User: I'd like to learn what makes a binder better against one target. What are the two starting sequences?

Model: The target is the putative pre-16S rRNA nuclease from Anaeromyxobacter sp., possibly one domain of it, and the binder is a 92-residue minibinder.

Target sequence: MRYLGLDLGRARIGLALADDVLRTARPLSVVRHRTREADLASIAATLREWEVGTAVVGLPLNMDGSEGASARYARAFAEELARATGVPVELFDERLSTFEAESRLREQGFSARELRGRVDAEAAAVILQGWLDGRHA

Starting binder sequence: MKLFVEFGLYKSEEEAKKMKEIMEKILEAYKNGEMKEKKSKVKLLSFSVDVIEDSKGRYWARGLLIVDTDDEDEVIDLLNDVYRDLWKAESQ

Modelled complex:
Amino acid sequence: MRYLGLDLGRARIGLALADDVLRTARPLSVVRHRTREADLASIAATLREWEVGTAVVGLPLNMDGSEGASARYARAFAEELARATGVPVELFDERLSTFEAESRLREQGFSARELRGRVDAEAAAVILQGWLDGRHA
Amino acid sequence: MKLFVEFGLYKSEEEAKKMKEIMEKILEAYKNGEMKEKKSKVKLLSFSVDVIEDSKGRYWARGLLIVDTDDEDEVIDLLNDVYRDLWKAESQ
């Protein structure tokens, strides 16, 4: 079975893929945000192409655990995606995953400005890996 | 523009080194204009690939790419081509 991770950004959506054999999440693609409907259609096509059995959407909570506008958007997106495709969609708290991604990049010596563009798919991979790791604790 | 491509979360350094070799072959083909299903028109000017270990003992293959554009949309197209080819190569 394959799993798709999503990082819903303001301008871009990061996608990552994993399978049951390796259980290792890796970047798949970056999709330009357009409209909600266009984004849903693009993700649905990806779910079909890779025969994904479960999608995981990052839930960007505020650091105090409350939901802001981004978290509410992610929740609504996940619900509509599940409804439109019949594929189970889970939310995953990305607060620790975001911190882990930033920490990893700092350890490698990257400046914040060198990270533009590619962070989205890598953030999706960290989200998906965090979800996978929690299932096999 | 300078950009990074990371592909990984491997349990062993050996697995990451195999992916490094695959990345190098794919990026060399991009640099030489030899890729079959290329959607991007961005020219890859140079690249290098390293194996990176994170603080949790997991391994990554990381490519540093120098490309001939600063247009974010064109860079996204290149990244998507590279990620797709990496997935195809690993699935074999």

User: Where does the binder sit?

Model: Its second helix runs along the target's Arg26 to Arg32 stretch. There, binder Asp73 pairs with target Arg32, binder Tyr83 and Trp87 pack around target Pro27 and Leu28, and binder Glu90 pairs with target Arg26. The binder's strands and loops face a second patch, which includes target Glu100, Arg104, Gln108, Phe110, Glu122 and Gln129. Structures and outcomes alike are computed, not measured: each verdict on binding reflects how favorably a structure prediction model rates that variant's interface.

User: First step: p.Phe7Met, in the binder's first strand. Would it bind better or worse than the current lead, which is the starting design?

Model: Neither; it is predicted to bind about the same, so the starting design stays in the lead. Phe7 packs on target Arg26 and Pro27, while Met7 only grazes Arg26. Perhaps the swap is tolerated because methionine is still nonpolar.

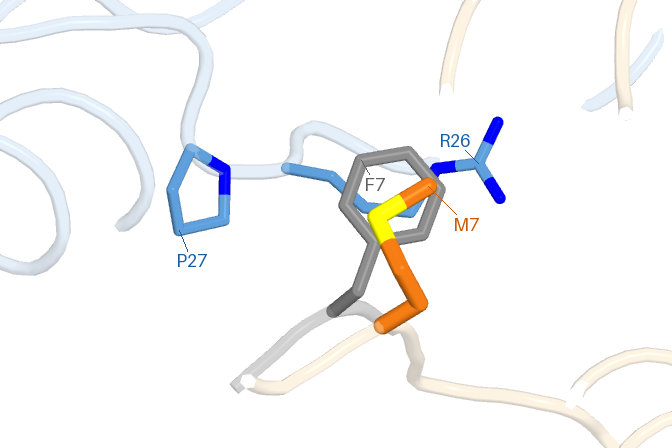
Binder p.Phe7Met beside target Arg26 and Pro27, with the old side chain in gray, the new one in orange and the target in blue. Only one of the repeated predictions is pictured each time, with dashes for its possible hydrogen bonds; the text follows the consensus of the predictions, so the two can differ.

User: Next, p.Glu90Val, near the end of the second helix. If that were the only difference from the current lead, would binding remain the same?

Model: No, it is predicted to decrease, and the lead doesn't change. Glu90 packs on target Arg26 and forms a salt bridge with it. The model gives no reliable placement for Val90, but valine has no charge to offer that arginine, which likely accounts for the loss.

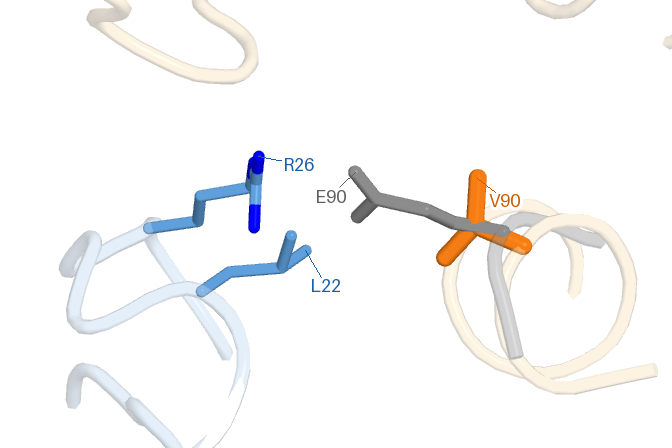
Binder p.Glu90Val, laid onto the earlier pose, near target Leu22 and Arg26.

User: Now p.Asn80Arg, also in the second helix. Stronger or weaker?

Model: Weaker, by a large margin, in the model's prediction; the swap is dropped. Asn80 packs on target Ser29, and its side chain hydrogen-bonds to the backbone of target Val30. Arg80 has no dependable modelled contacts. A plausible reason is that arginine is too long and bulky for a spot that suits compact asparagine.

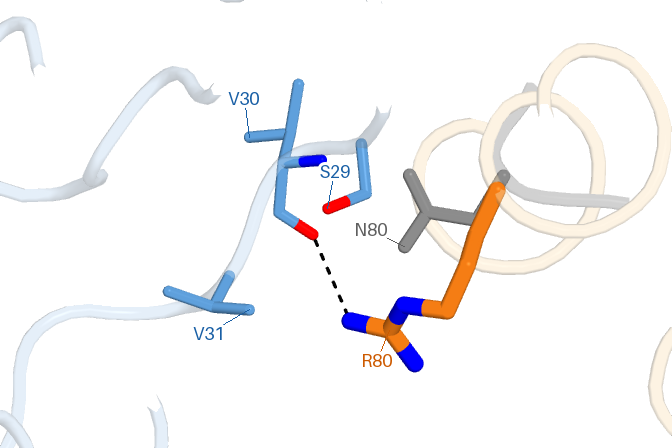
Binder p.Asn80Arg near target Ser29, Val30 and Val31.

User: How would you rate p.Glu6Ser, in the first strand?

Model: Beneficial, most likely: predicted binding improves, and this variant becomes the current lead. Glu6 has a salt bridge with target Arg104, but it also sits close to target Glu122, another negative charge. Ser6 gives up the salt bridge and hydrogen-bonds to target Gln108. Relief from the repulsion beside Glu122 may outweigh the lost pairing.

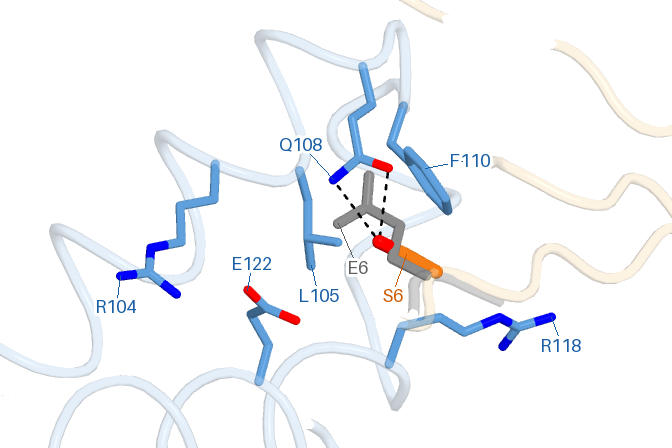
Binder p.Glu6Ser among target Arg104, Leu105, Gln108, Phe110, Arg118 and Glu122.

User: Then a double swap, p.Leu3Val/p.Arg62Thr, in the first and third strands. Keep, cut or indifferent?

Model: Cut; binding is predicted to worsen greatly, so p.Glu6Ser still leads. Leu3 makes only slight contact with target Arg118. Arg62 does more, packing on target Gln108 and Phe110 and hydrogen-bonding to the Gln108 backbone. Neither new residue has a reliable modelled contact. Threonine is probably too short to replace arginine's reach, but the two swaps came together, so the blame can't be divided.

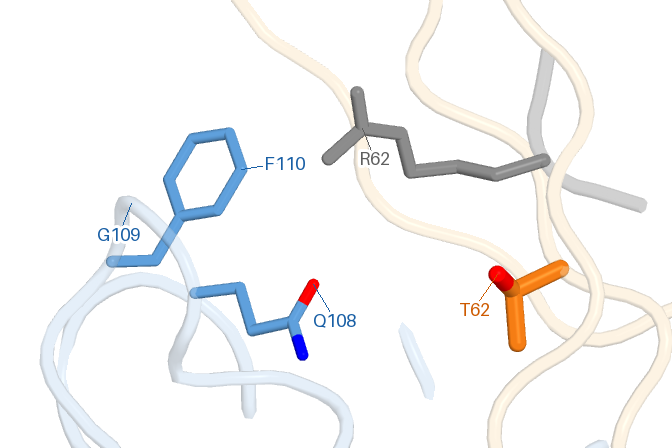
Binder p.Arg62Thr near target Gln108, Gly109 and Phe110.

User: What about p.Ser55Gly, in a loop? Better or worse than the current lead?

Model: Neither; the prediction is about the same, and the lead stands. Ser55 hydrogen-bonds to target Glu107 through both backbone and side chain, and Gly55 keeps no steady contact. The modelled pose also shifts: binder Leu9 gains packing on target Gln129, while binder Phe7 loses Arg26. Gains and losses elsewhere may roughly cancel.

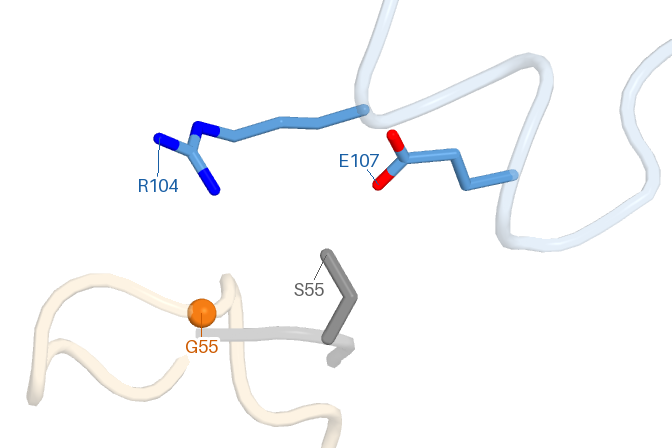
Binder p.Ser55Gly near target Arg104 and Glu107.

User: Next is p.Phe47Tyr, in the second strand. On its own, would it leave binding the same?

Model: No, binding is predicted to increase, and this variant takes over as the current lead. Yet neither Phe47 nor Tyr47 steadily contacts the target. Elsewhere, binder Ser6 gains a hydrogen bond to target Glu122, and binder Glu72 and Leu79 now pack on target Val119. Those changes accompany the gain, but the contacts don't show how position 47 would cause them.

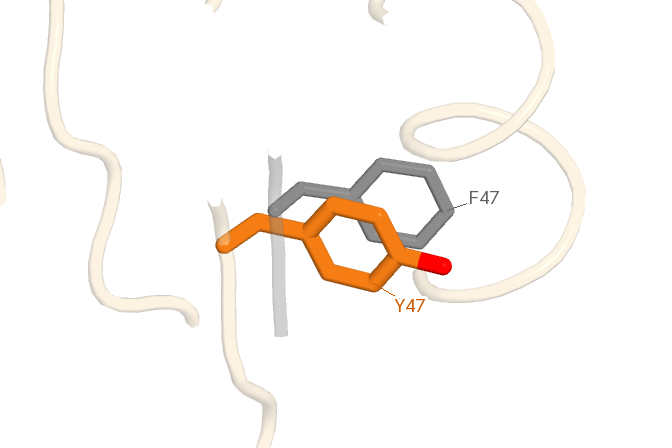
Binder p.Phe47Tyr, with no target residue close enough to be drawn.

User: Now p.Gly8Pro, in the loop after the first strand. Stronger or weaker?

Model: Weaker, according to the prediction, so p.Phe47Tyr remains in the lead. Gly8 lightly touches target Ala25, Arg26, Pro27 and Glu122. Pro8 packs on Pro27, but the pose shifts, and binder Arg62 loses its hydrogen bond to the Gln108 backbone. Proline's rigidity may suit this loop poorly, despite the added local packing.

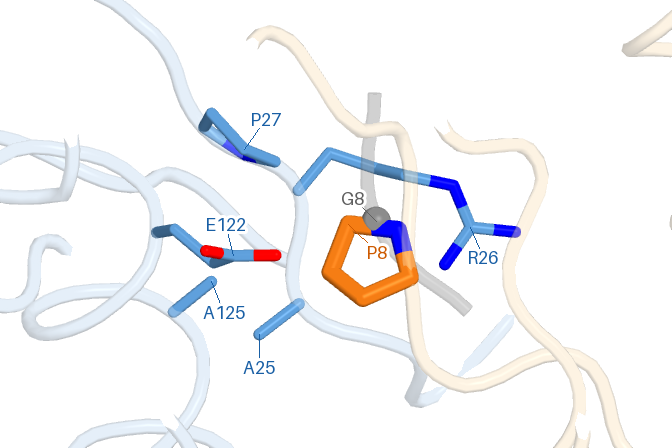
Binder p.Gly8Pro near target Ala25, Arg26, Pro27, Glu122 and Ala125.

User: And p.Arg58Tyr, in the third strand: how does that rate?

Model: Beneficial, most likely: the model predicts better binding, and the variant becomes the current lead. Arg58 has a salt bridge with target Glu100 but lies near target Arg104, a like charge. In a shifted pose, Tyr58 packs on target Gln129 and hydrogen-bonds to both Gln129 and Asp133. Tyrosine may fit better because it combines an aromatic ring with a polar hydroxyl and brings no positive charge near Arg104.

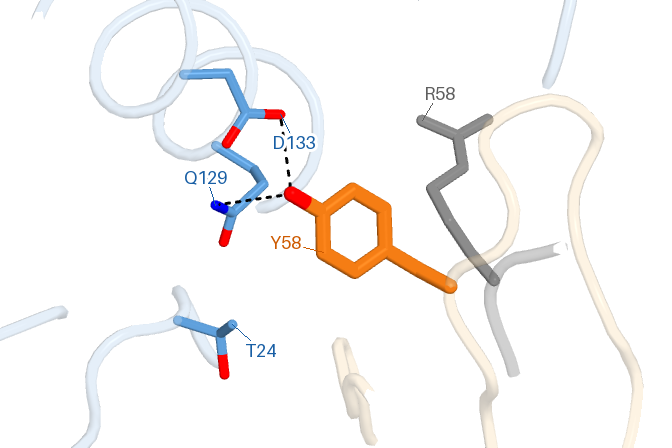
Binder p.Arg58Tyr near target Thr24, Gln129 and Asp133, with the old binder laid onto the new pose.

User: Give me a call on p.Val82Ile, in the second helix.

Model: Indifferent; predicted binding is flat, and the lead is unchanged. Neither Val82 nor Ile82 steadily touches the target. The swap exchanges one nonpolar side chain for a slightly larger one, which fits a small effect.

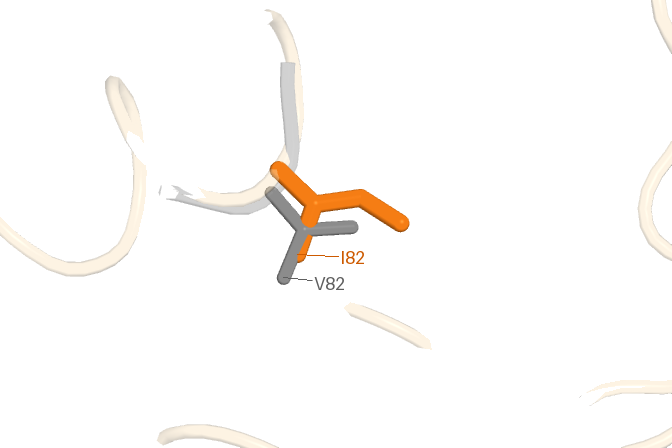
Binder p.Val82Ile, with no target residue close enough to be drawn.

User: Another pair: p.Phe7Lys/p.Asp77Glu. Better or worse than the current lead?

Model: Far worse, by prediction, so p.Arg58Tyr still leads. Phe7 packs on target Arg26 and Pro27, whereas Lys7 places a positive charge close to Arg26. Position 77 has no steady target contact before or after. Repulsion at Arg26 is a likely contributor, though the pair doesn't isolate it. Binder Leu9 also loses its backbone hydrogen bond to target Thr24.

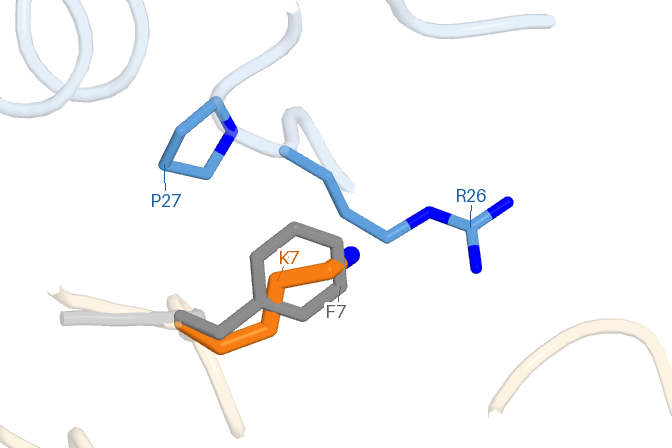
Binder p.Phe7Lys beside target Arg26 and Pro27.

User: Try p.Lys17Glu, in the first helix. As the only difference, would it leave binding the same?

Model: Yes, it is predicted to remain about the same, and the lead holds. Residue 17 has no steady target contact as either lysine or glutamate. Being away from the interface probably explains why even a reversed charge matters little. A few contacts do move elsewhere, with binder Phe4 losing target Leu115 and binder Arg62 gaining Gln108.

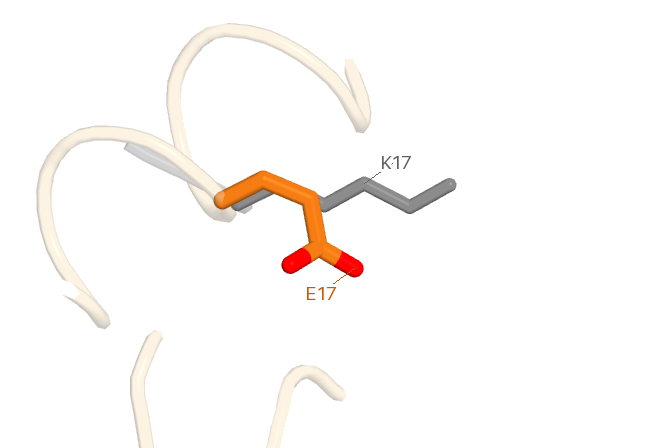
Binder p.Lys17Glu, with no target residue close enough to be drawn.

User: Next, p.Ile66Thr/p.Val82Ile, in the third strand and second helix. Stronger or weaker?

Model: Stronger, the model predicts, and this double variant becomes the current lead. Neither position steadily contacts the target before or after. Binder Glu72 and Val75 now pack on target Val119, while binder Leu3 loses target Arg118. Since p.Val82Ile alone was flat on the same background, the gain points to p.Ile66Thr or to the combination. The contacts don't settle which, or why.

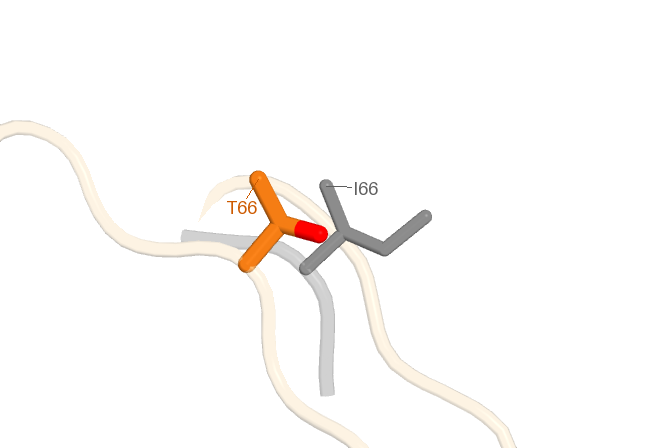
Binder p.Ile66Thr, with no target residue close enough to be drawn.

User: How would you rate p.Leu9Ser/p.Leu79Pro, one in the loop and one in the second helix?

Model: Harmful, most likely: binding is predicted to worsen, and the lead stays put. Leu9 packs on target Ala25, Ala125 and Gln129, while its backbone hydrogen-bonds to Thr24, Ala25 and Arg26. Ser9 keeps the backbone bonds to Ala25 and Arg26 and gains one from its side chain to Gln129, but loses the packing. Leu79 packs on target Val119; Pro79 has no steady contact. Lost nonpolar packing at both sites is a reasonable explanation, with their shares unknown.

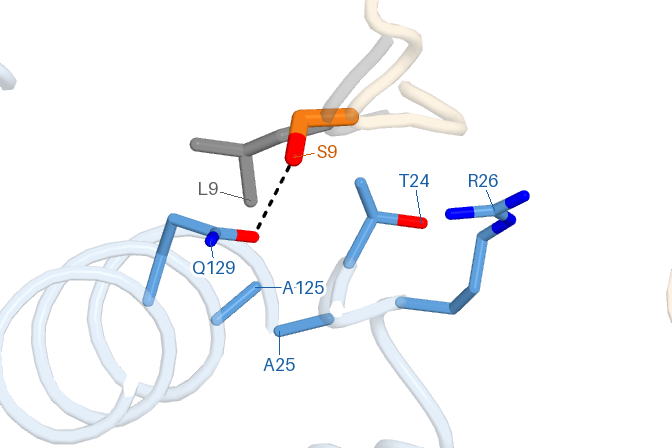
Binder p.Leu9Ser near target Thr24, Ala25, Arg26, Ala125 and Gln129.

User: Then p.Glu53Asp, in the second strand. Keep, cut or indifferent?

Model: Cut; binding is predicted to worsen greatly, so p.Ile66Thr/p.Val82Ile still leads. Neither Glu53 nor Asp53 steadily contacts the target. In the variant's model, binder Phe7 loses its packing on target Arg26 and Pro27, and binder Ser6 loses its side-chain hydrogen bond to Glu122. Why so small a swap, with the charge unchanged, would do this is not clear from the contacts.

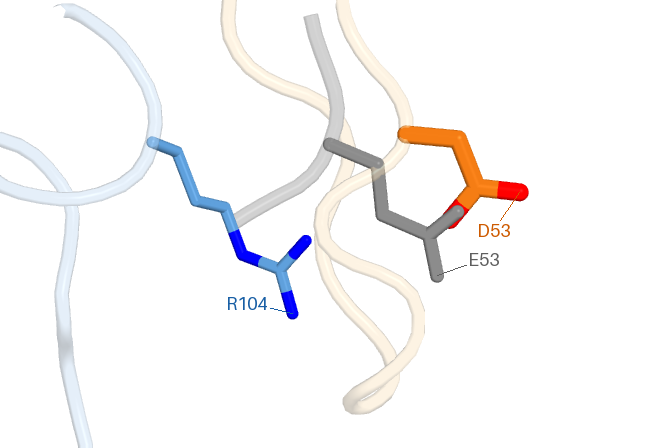
Binder p.Glu53Asp, with target Arg104 nearby.

User: What about p.Phe4Ile, in the first strand? Better or worse than the current lead?

Model: Neither; it is predicted to be about the same, and the lead doesn't move. Phe4 packs on target Phe110, Leu115 and Arg118. Ile4 keeps Phe110 and Leu115 and trades Arg118 for Arg106. Both side chains are nonpolar, which probably preserves most of what this patch needs.

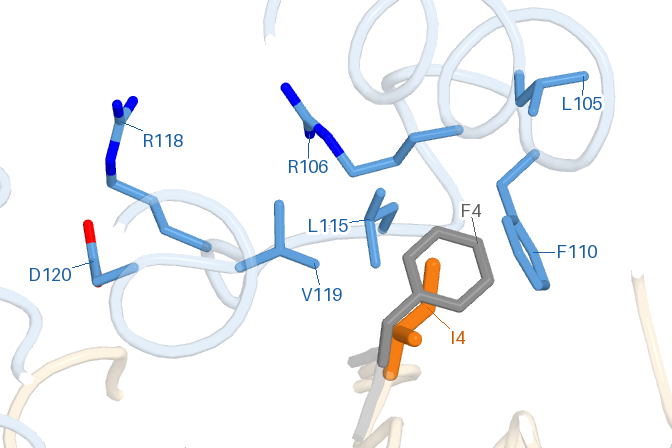
Binder p.Phe4Ile among target Leu105, Arg106, Phe110, Leu115, Arg118, Val119 and Asp120.

User: Now p.Leu9Pro. If nothing else differed, would binding remain the same?

Model: No, it is predicted to decrease sharply, so the swap isn't carried forward. Pro9 packs on target Thr24 and keeps the backbone hydrogen bond to Arg26, but loses those to Thr24 and Ala25, along with the packing on Ala25, Ala125 and Gln129. The pose shifts too. Proline is probably a poor match for a loop that relies on backbone hydrogen bonds.

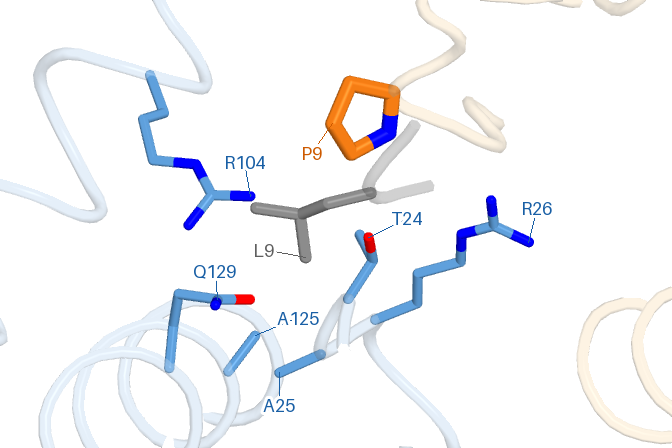
Binder p.Leu9Pro near target Thr24, Ala25, Arg26, Arg104, Ala125 and Gln129.

User: And p.Leu9Gln at the same place: stronger or weaker?

Model: Weaker, in the model's view, and the lead stands. Gln9 still packs on target Gln129, but the alanine packing and the backbone hydrogen bonds to Thr24, Ala25 and Arg26 all disappear. The pose shifts, and binder Tyr58 loses its hydrogen bond to Gln129. Polar glutamine is likely less at home than leucine against the two alanines.

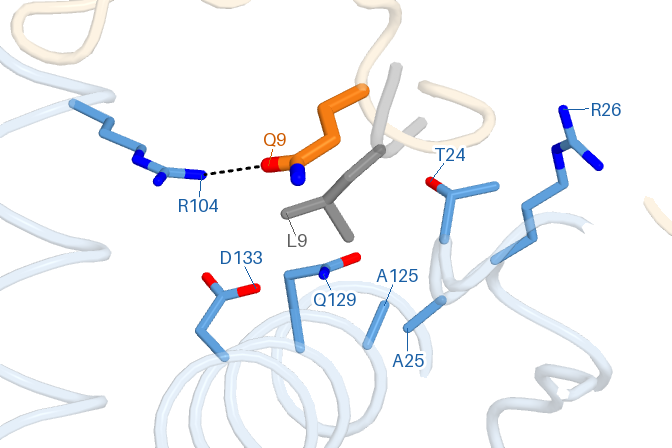
Binder p.Leu9Gln near target Thr24, Ala25, Arg26, Arg104, Ala125, Gln129 and Asp133.

User: How does p.Phe7Glu/p.Glu90Ser rate?

Model: Harmful, most likely: predicted binding worsens, and the lead is kept. Glu7 forms a salt bridge with target Arg26 but gives up Phe7's packing on Arg26 and Pro27. Ser90 replaces Glu90's salt bridge to the same arginine with a hydrogen bond. Moving the negative charge from 90 to 7 apparently doesn't make up for the lost aromatic packing, though the two effects can't be separated.

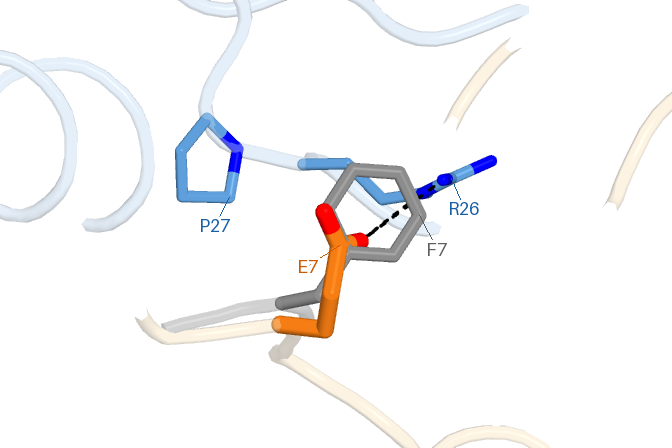
Binder p.Phe7Glu beside target Arg26 and Pro27.

User: So which design finishes in front?

Model: The one carrying p.Glu6Ser, p.Phe47Tyr, p.Arg58Tyr and p.Ile66Thr/p.Val82Ile. It is predicted to bind far better than the starting design, though whether it really binds is unknown.

Final binder sequence: MKLFVSFGLYKSEEEAKKMKEIMEKILEAYKNGEMKEKKSKVKLLSYSVDVIEDSKGYYWARGLLTVDTDDEDEVIDLLNDIYRDLWKAESQ

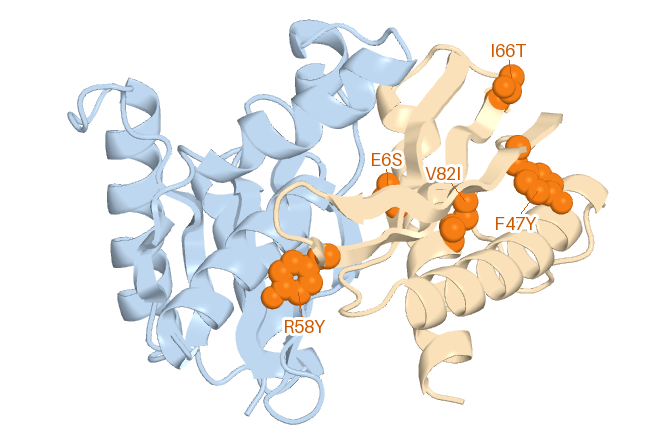
The whole final complex, with the target in pale blue, the binder in pale orange and the side chains that differ from the start as orange spheres.

User: What does this target want from a binder?

Model: The predictions favor nonpolar side chains at binder positions 4 and 7. Phenylalanine or isoleucine serves at 4 against target Phe110 and Leu115, and phenylalanine or methionine at 7 near Arg26 and Pro27. Charged residues at 7 did worse, though always alongside a second swap.

Position 9 favors leucine, which packs on Ala25, Ala125 and Gln129 while its backbone bonds to the target's 24 to 26 stretch. Proline and glutamine each did worse there alone, as did serine paired with p.Leu79Pro. Glycine is favored over proline at 8.

On the second helix, compact asparagine suits position 80, and a negative charge at 90 suits target Arg26. Asp73, Ile76, Tyr83 and Trp87 hold their contacts from start to finish, but no step tested them.

Near charged target residues, the whole neighborhood matters. Serine at 6 is favored over a glutamate crowding Glu122, and tyrosine at 58, reaching Gln129 and Asp133, over an arginine close to Arg104.

Finally, don't assume that positions off the interface are free. Swaps at 17 and 82 were flat, but p.Phe47Tyr was predicted to help and p.Glu53Asp to hurt badly, for reasons the contacts don't reveal.